# Antibody variants against a bacterial MaoC-like domain-containing protein

Target, a bacterial MaoC-like domain-containing protein: MTDAAIVGRQYQCVVVDDLKRTQIVQYAGASGDYNPLHTDERYAVEVAKSPSVFAHGMLTAGMTAHGLRTLFGAAPVLRFGGRFLDKVWPGDSLTLTATVAGTQDQGDRHVVTLDLVTTNQRGRAVYKGSADLVLDPPTS

Starting antibody Fv: VH: EVQLVQSGAEVKKPGASVKVSCKASGYNFEVYMMHWVRQAPGQGLEWIGGIIVASGAPIYRRKFQGRVTMTADTSTSTVYMELSSLRSEDTAVYYCARQDDYSLDYWGQGTLVTVSS VL: DVQVTQSPSSLSASVGDRVTITCRSSQSLTTNRGINALSWYLHKPGKAPQLLIYEASNRASGVPDRFSGSGSGTDFTLTISSLQPEDFATYYCMQALGRPLTFGQGTKVEIK

Structure prediction before any mutation:
Amino acid sequence: MTDAAIVGRQYQCVVVDDLKRTQIVQYAGASGDYNPLHTDERYAVEVAKSPSVFAHGMLTAGMTAHGLRTLFGAAPVLRFGGRFLDKVWPGDSLTLTATVAGTQDQGDRHVVTLDLVTTNQRGRAVYKGSADLVLDPPTS
Amino acid sequence: EVQLVQSGAEVKKPGASVKVSCKASGYNFEVYMMHWVRQAPGQGLEWIGGIIVASGAPIYRRKFQGRVTMTADTSTSTVYMELSSLRSEDTAVYYCARQDDYSLDYWGQGTLVTVSS
Amino acid sequence: DVQVTQSPSSLSASVGDRVTITCRSSQSLTTNRGINALSWYLHKPGKAPQLLIYEASNRASGVPDRFSGSGSGTDFTLTISSLQPEDFATYYCMQALGRPLTFGQGTKVEIK
Repeated sequence: MTDAAIVGRQYQCVVVDDLKRTQIVQYAGASGDYNPLHTDERYAVEVAKSPSVFAHGMLTAGMTAHGLRTLFGAAPVLRFGGRFLDKVWPGDSLTLTATVAGTQDQGDRHVVTLDLVTTNQRGRAVYKGSADLVLDPPTS
Repeated sequence: EVQLVQSGAEVKKPGASVKVSCKASGYNFEVYMMHWVRQAPGQGLEWIGGIIVASGAPIYRRKFQGRVTMTADTSTSTVYMELSSLRSEDTAVYYCARQDDYSLDYWGQGTLVTVSS
Repeated sequence: DVQVTQSPSSLSASVGDRVTITCRSSQSLTTNRGINALSWYLHKPGKAPQLLIYEASNRASGVPDRFSGSGSGTDFTLTISSLQPEDFATYYCMQALGRPLTFGQGTKVEIK
């Protein structure tokens, strides 16, 4: 990332295309979160009356965080967090929009605050958060 | 109940700007994308653009890129559309509309913008 | 860009008539989950557009059952089974598969 961070500038990337149930299962194994709403289709549909299983909230957060690496490479992340606005379903495609909310110079260390919104293929917001990243200072 | 209430009619000279507001109520404002659609006299509906309210990220139709600015204020649940360098062909009724899935399910009442010399 | 084209552009009809309006898309509007990203709207002068049909075939809340939608892929139809006096209006289809969102040119339904 060689562009200077300007307050209000936006960056976008796709963080998942056509989310698979197997990705949800993989996350369940990695996290140890086997809540049947995420892992047991029969329970989700028949008992909980959900249309299907759905992604863990933290899987959505994790895909959002991966989007920061896609956009900004190996830049150190000093802070990352947010809240879940809606469920994420198998078959969804998610896009991260990161907006520069502020910058702070600390000598040769340039800290950029980003507002984060992850939306599905219909423009529906599923996650809202923020992050602080260390980027190179502007060269100009 | 879901409501979208727009600001009142405007009369402008060519070259001026107009800013139309759309105040939302009755739903979680940050979840739904908001769109702007216009209808000029004798014409059909034309999409102008939309805004992801939670991020403030706009998406503009290419025709309007450079002349339109869409913003959202989550503290007042209000979206704005500002159109600059007005021409007579910008005379139209301007609507805000909420997107739910693949449709625009709720619409504002419309704001007539008249551009005349 | 995805274009949608309506037919006819206008029609004259009497109360009680069956009315059919078609909408053709330049590319398939069916998503990989089988959802048709097409909707139908009614628009009267001085009023906001009203959603009638979403996802090609589902009536929106409060819409009378004389309105029905059908079709998939590229070809879609709005049917009014028995036209009522309040149905004289302009009808639009809209695709929301991708951006820009695009509307058909409209079909004006007038009293014969």

All structures and outcomes below were predicted by computation, and none was tested experimentally.

## The loops facing G91 and R122–R124

H:M33→L + L:R33→V likely made the antibody a far looser binder than the starting design. (H: and L: mark its heavy and light chains, each numbered sequentially; target residues have no prefix.) Originally, H:M33 in CDR-H1 lay against G123, and L:R33 in CDR-L1 rested on G91, near the like-charged R122. The variant could not be placed reliably on the target, so no contacts were available to explain the loss. The starting design was retained.

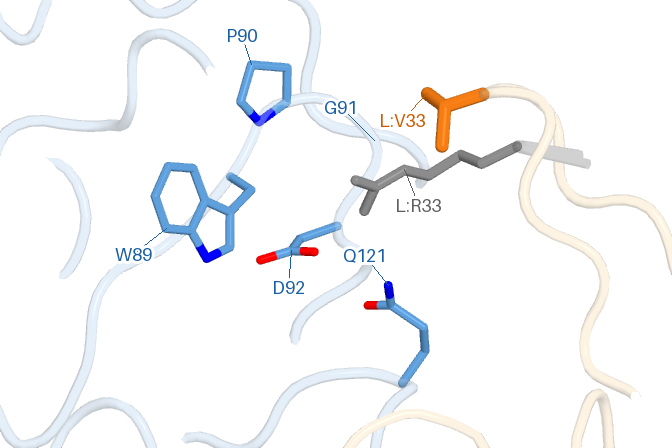
L:R33→V near P90, G91 and D92, with the old side chain gray, the new one orange and target residues blue. Each close-up shows one of several predicted models, with close polar atoms joined by dashes; the description keeps to bonds found in a majority of the models.

In terms of predicted binding, H:Q99→E + H:D100→E made the antibody far superior to the starting design. In CDR-H3, H:Q99 had only grazed R122, whereas H:E99 packed against it and formed a salt bridge. R122 also gained a hydrogen bond to the L:A96 backbone, while losing its salt bridge with H:D101 and coming near the like-charged L:R99. H:E100 made only faint contact with R124, the former salt-bridge partner of H:D100. The new pairing around R122 plausibly outweighed these costs, although neither change was tested alone. Both were carried forward.

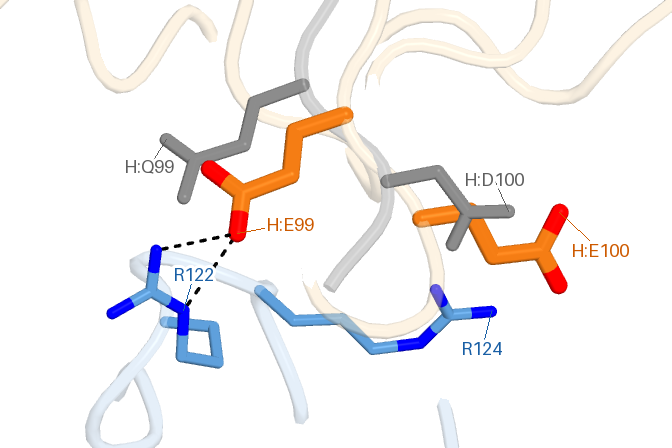
H:Q99→E + H:D100→E beside R122 and R124.

The H:V31→I + H:Y102→F variant was built from this new best design and was predicted to be the weaker binder. In CDR-H1, isoleucine preserved valine's packing against R124 and its backbone-to-backbone hydrogen bond with A125, and also reached L85. In CDR-H3, phenylalanine lay against R122 as tyrosine had, despite lacking the hydroxyl. These contacts did not explain the decline, and the pair was dropped.

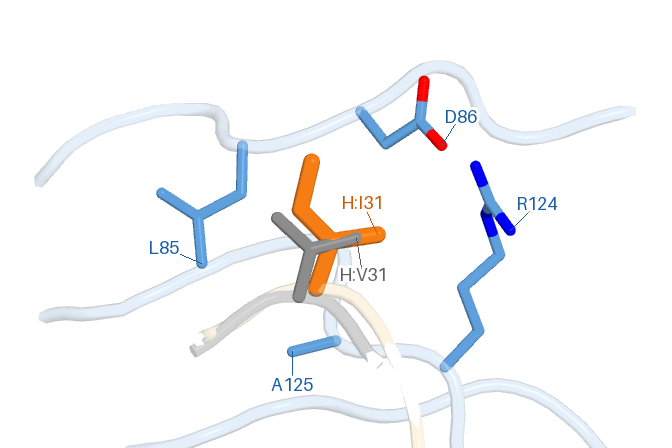
H:V31→I beside L85, R124 and A125.

H:E99→L + L:N32→Y likely loosened binding greatly relative to the best design so far. Leucine, being uncharged, lost the salt bridge with R122 and scarcely touched it. In CDR-L1, tyrosine kept asparagine's hydrogen bond to the G91 backbone but not the one to D18. Elsewhere, H:S55 lost its packing against T97. Either missing polar interaction could have contributed, and neither change was kept.

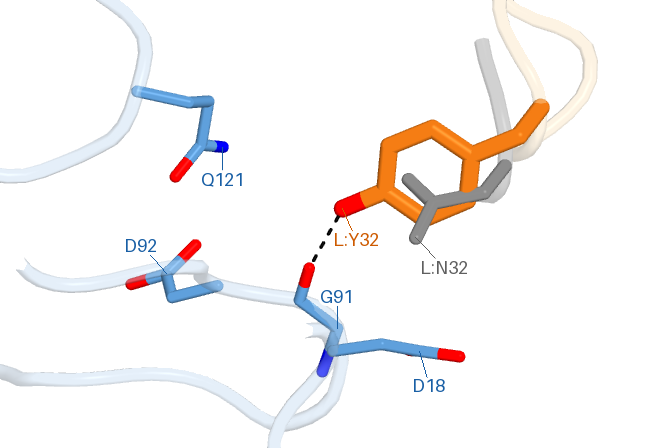
L:N32→Y near D18, G91 and D92.

## CDR-H1 and CDR-H2, facing G123, R124 and Q10

For binding the target, H:Y32→W + H:G56→E was predicted to be far inferior to the best design so far, which was retained. H:Y32 had packed against R124, and H:G56 in CDR-H2 had brushed Q10. No dependable binding arrangement emerged for the variant. The larger ring may have fitted poorly, or CDR-H2 may have needed the backbone freedom of glycine.

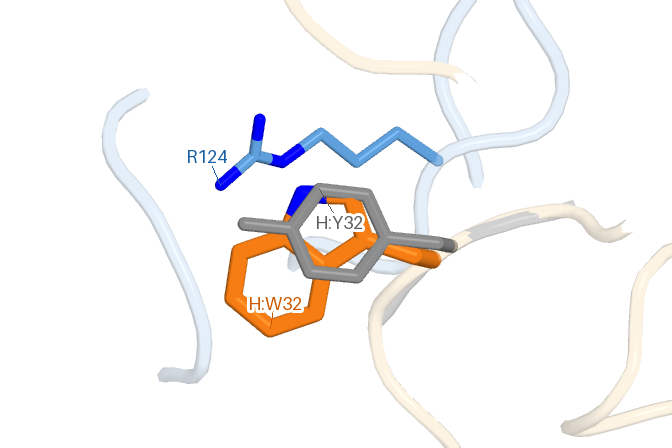
H:Y32→W beside R124.

The H:M33→W + H:G56→I variant, built from the same design, was computed to be a much weaker binder and was discarded. Its position on the target was also uncertain. A rigid indole might not fit where flexible methionine had met G123. Both variants that replaced H:G56 fared badly, consistent with a need for glycine, but each also altered CDR-H1.

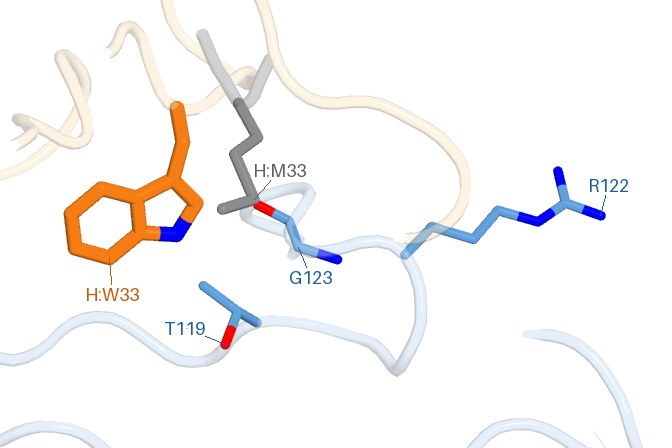
H:M33→W near T119, R122 and G123.

## The light-chain loops and CDR-H1

L:R33→H + L:A96→G likely gave a far looser binder than the best design so far. In that design, L:R33 formed a salt bridge with D92, hydrogen-bonded to the P90 backbone and rested on G91. Histidine, shorter and mostly neutral, kept only the G91 contact. In CDR-L3, glycine lost alanine's backbone hydrogen bond to R122, perhaps because the loop became more flexible. The changes were set aside.

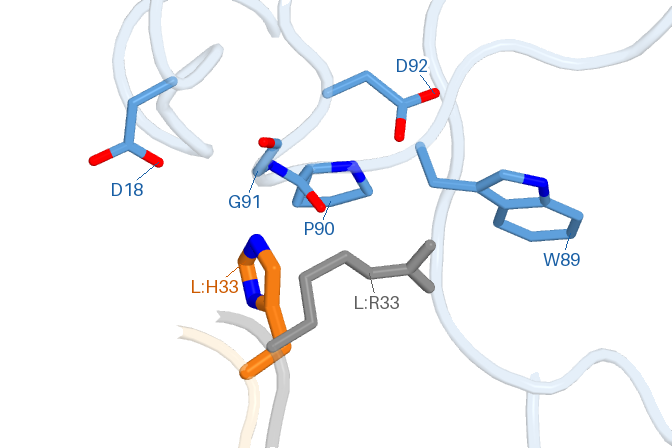
L:R33→H near P90, G91 and D92.

In modelled binding, H:V31→I + L:P100→T made the antibody superior to the best design so far. Isoleucine again added a hydrophobic contact with L85 while preserving the interactions with R124 and A125. Neither L:P100 nor L:T100 touched the target consistently. Nearby in CDR-L3, however, the L:G98 backbone gained a hydrogen bond to R122, and L:R99 no longer sat close to that arginine. Removing proline may have let the loop adjust. Because H:V31→I had also appeared in a losing variant, its partner change evidently mattered, and its own contribution remained unresolved. Both changes were carried forward.

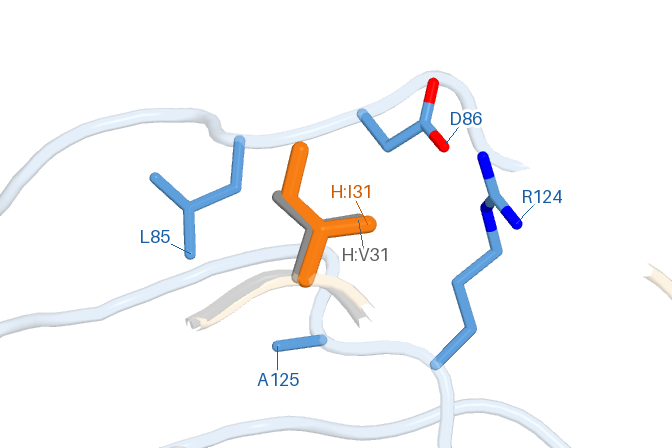
H:V31→I with L85, D86, R124 and A125.

The H:I31→G + H:Y32→D variant, built from the updated design, was the weaker binder in the predictions. Aspartate replaced tyrosine's packing against R124 with a salt bridge, but glycine gave up the packing against L85 and R124 and the hydrogen bond with A125. H:E30 also lost its salt bridge with R83 and its packing against K128, and H:I52 no longer packed against T119. The added charge pair apparently could not offset a less well-seated CDR-H1, and the variant was dropped.

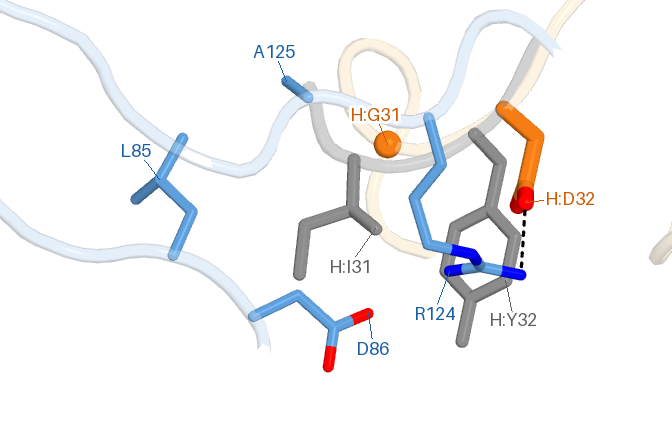
H:I31→G + H:Y32→D near L85, R124 and A125.

H:E30→W + L:N32→Y likely made binding much looser than in the best design so far. In CDR-H1, tryptophan spread across L85, V117, A125 and K128, at the cost of glutamate's salt bridges with R83 and K128. Tyrosine traded asparagine's hydrogen bonds to D18 and the G91 backbone for one to D92, plus packing against P90 and G91. The original polar pairings seemed to be worth more than the added aromatic contact, and neither change was kept.

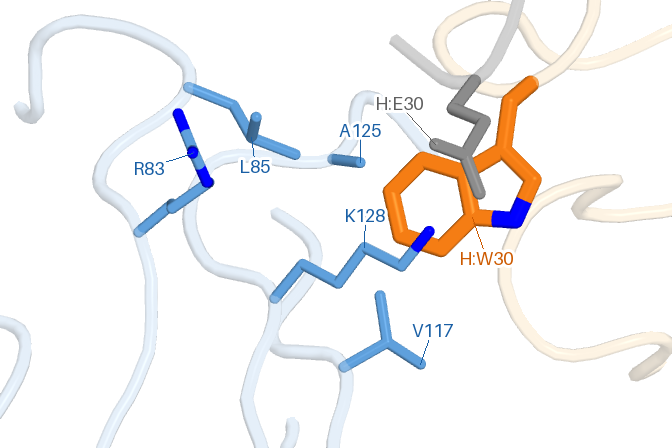
H:E30→W among R83, L85, V117, A125 and K128.

## CDR-H2 on the strands and CDR-L1 at P90–D92

As a binder, H:A57→V + H:P58→A was predicted to be superior to the best design so far. In CDR-H2, H:A57 had only skimmed Q10 and Q12, whereas the larger, branched valine packed against T97 on a target strand. Neither H:P58 nor H:A58 made a lasting contact, so any effect there was probably indirect, through backbone shape. The two changes were not separated, and both were carried forward.

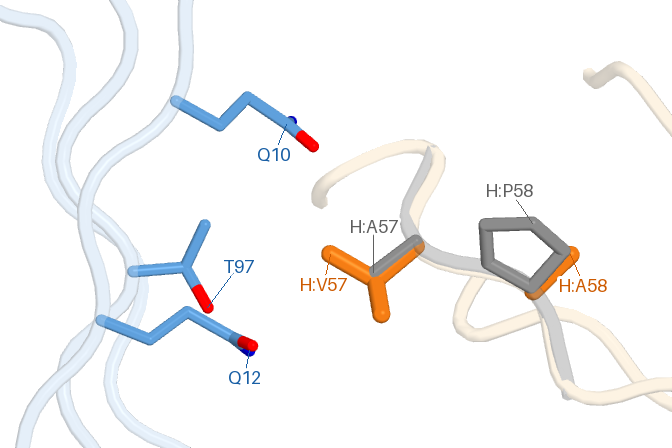
H:A57→V + H:P58→A near Q10, Q12 and T97.

The L:R33→F + L:A96→Q variant was built from that design and was expected to bind far more weakly. Phenylalanine lay against D18 and G91 but could not reproduce arginine's salt bridge with D92, and neighboring L:N32 lost its hydrogen bonds to D18 and G91. Glutamine retained alanine's backbone hydrogen bond to R122. The visible losses were thus in CDR-L1, although a cost from glutamine could not be excluded. The pair was discarded.

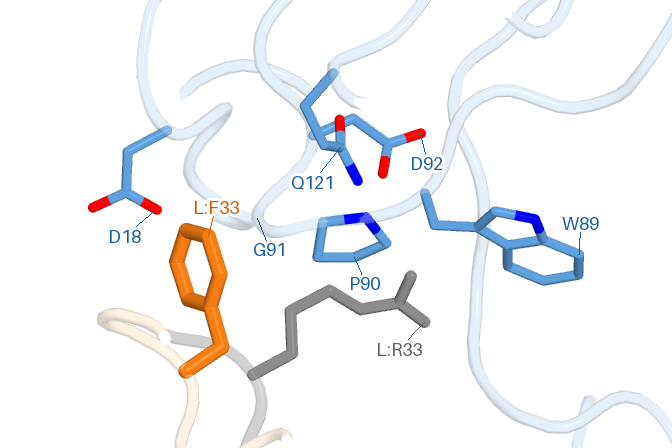
L:R33→F near D18, G91 and D92.

H:I31→V + H:S55→R likely produced a looser binder than the best design so far. Valine kept the L85 and A125 contacts but lost the packing against R124. In CDR-H2, arginine retained serine's backbone hydrogen bond to Q10, added hydrogen bonds to Q12 and T97, and packed against T119 instead of T97 and V117. Other contacts appeared, including a salt bridge between H:D101 and R124, but H:E30, H:I52 and H:A54 lost their packing against K128, T119 and V117, respectively. The long side chain may have disturbed a close fit against the strands. Neither change was kept.

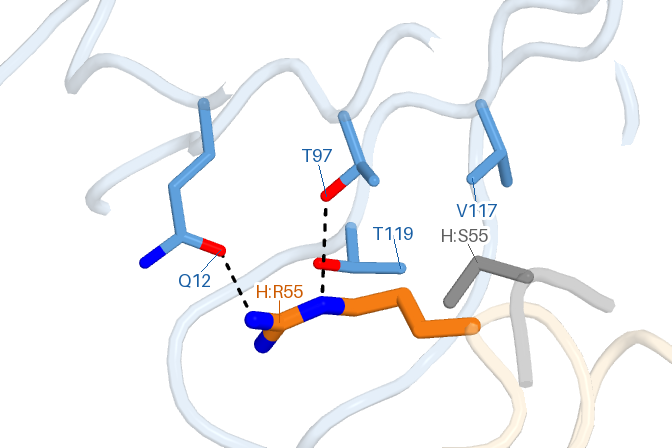
H:S55→R among Q12, T97, V117 and T119.

In terms of computed binding, H:I52→W + L:R33→F was far inferior to the best design so far, which was retained. H:I52 in CDR-H2 had fitted against T119 and G123, and L:R33 had paired with D92 while resting on G91. The variant yielded no trustworthy bound structure, leaving crowding by tryptophan and loss of the charge pair as possible explanations.

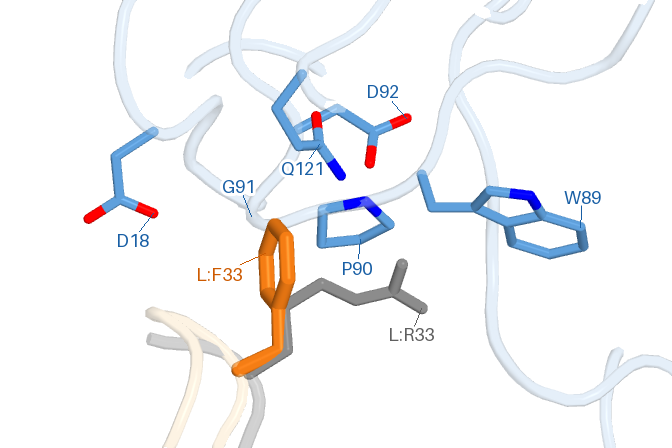
L:R33→F near D18, G91 and D92, with the variant superimposed on the earlier design's pose.

## The interface as a whole

The best design overall combined H:V31→I + H:A57→V + H:P58→A + H:Q99→E + H:D100→E + L:P100→T. It was predicted to bind far better than the starting design, and its interface was modelled with confidence.

Final sequence: VH: EVQLVQSGAEVKKPGASVKVSCKASGYNFEIYMMHWVRQAPGQGLEWIGGIIVASGVAIYRRKFQGRVTMTADTSTSTVYMELSSLRSEDTAVYYCAREEDYSLDYWGQGTLVTVSS VL: DVQVTQSPSSLSASVGDRVTITCRSSQSLTTNRGINALSWYLHKPGKAPQLLIYEASNRASGVPDRFSGSGSGTDFTLTISSLQPEDFATYYCMQALGRTLTFGQGTKVEIK

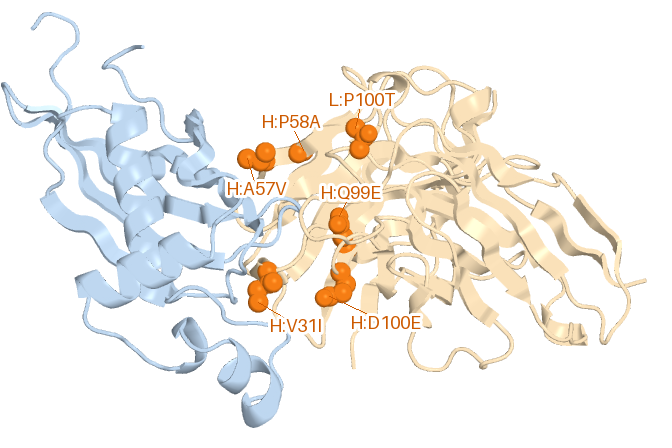
The final complex, with the target pale blue, the antibody pale orange and side chains that differ from the start as orange spheres.

The predictions favored acidic side chains opposite the target's basic residues: H:E30 at R83 and K128, H:E99 at R122, and H:E100, which formed a salt bridge with R124 in the final model. R122 was further held by the ring of H:Y102 and the backbones of L:A96 and L:G98. Opposite the acidic D18 and D92, the preferred residues were the hydrogen-bonding L:N32 and the positively charged L:R33.

For packing, the predictions favored medium-sized hydrophobic side chains: H:I31 at L85 and R124, H:M33 at G123, H:I52 at T119 and G123, and H:V57 at T97. They also favored keeping the aromatic H:Y32 against R124 and the small H:A54, H:S55 and H:G56 beside the strands.

Because every change came paired with another, these preferences remained inferences at any single position. Within that limit, the predictions argued against tryptophan in place of H:E30, H:Y32, H:M33 or H:I52, against enlarging H:S55 or H:G56, against glycine in place of H:I31 or L:A96, and against trading the polar interactions of H:E99, L:N32 or L:R33 for hydrophobic or aromatic bulk.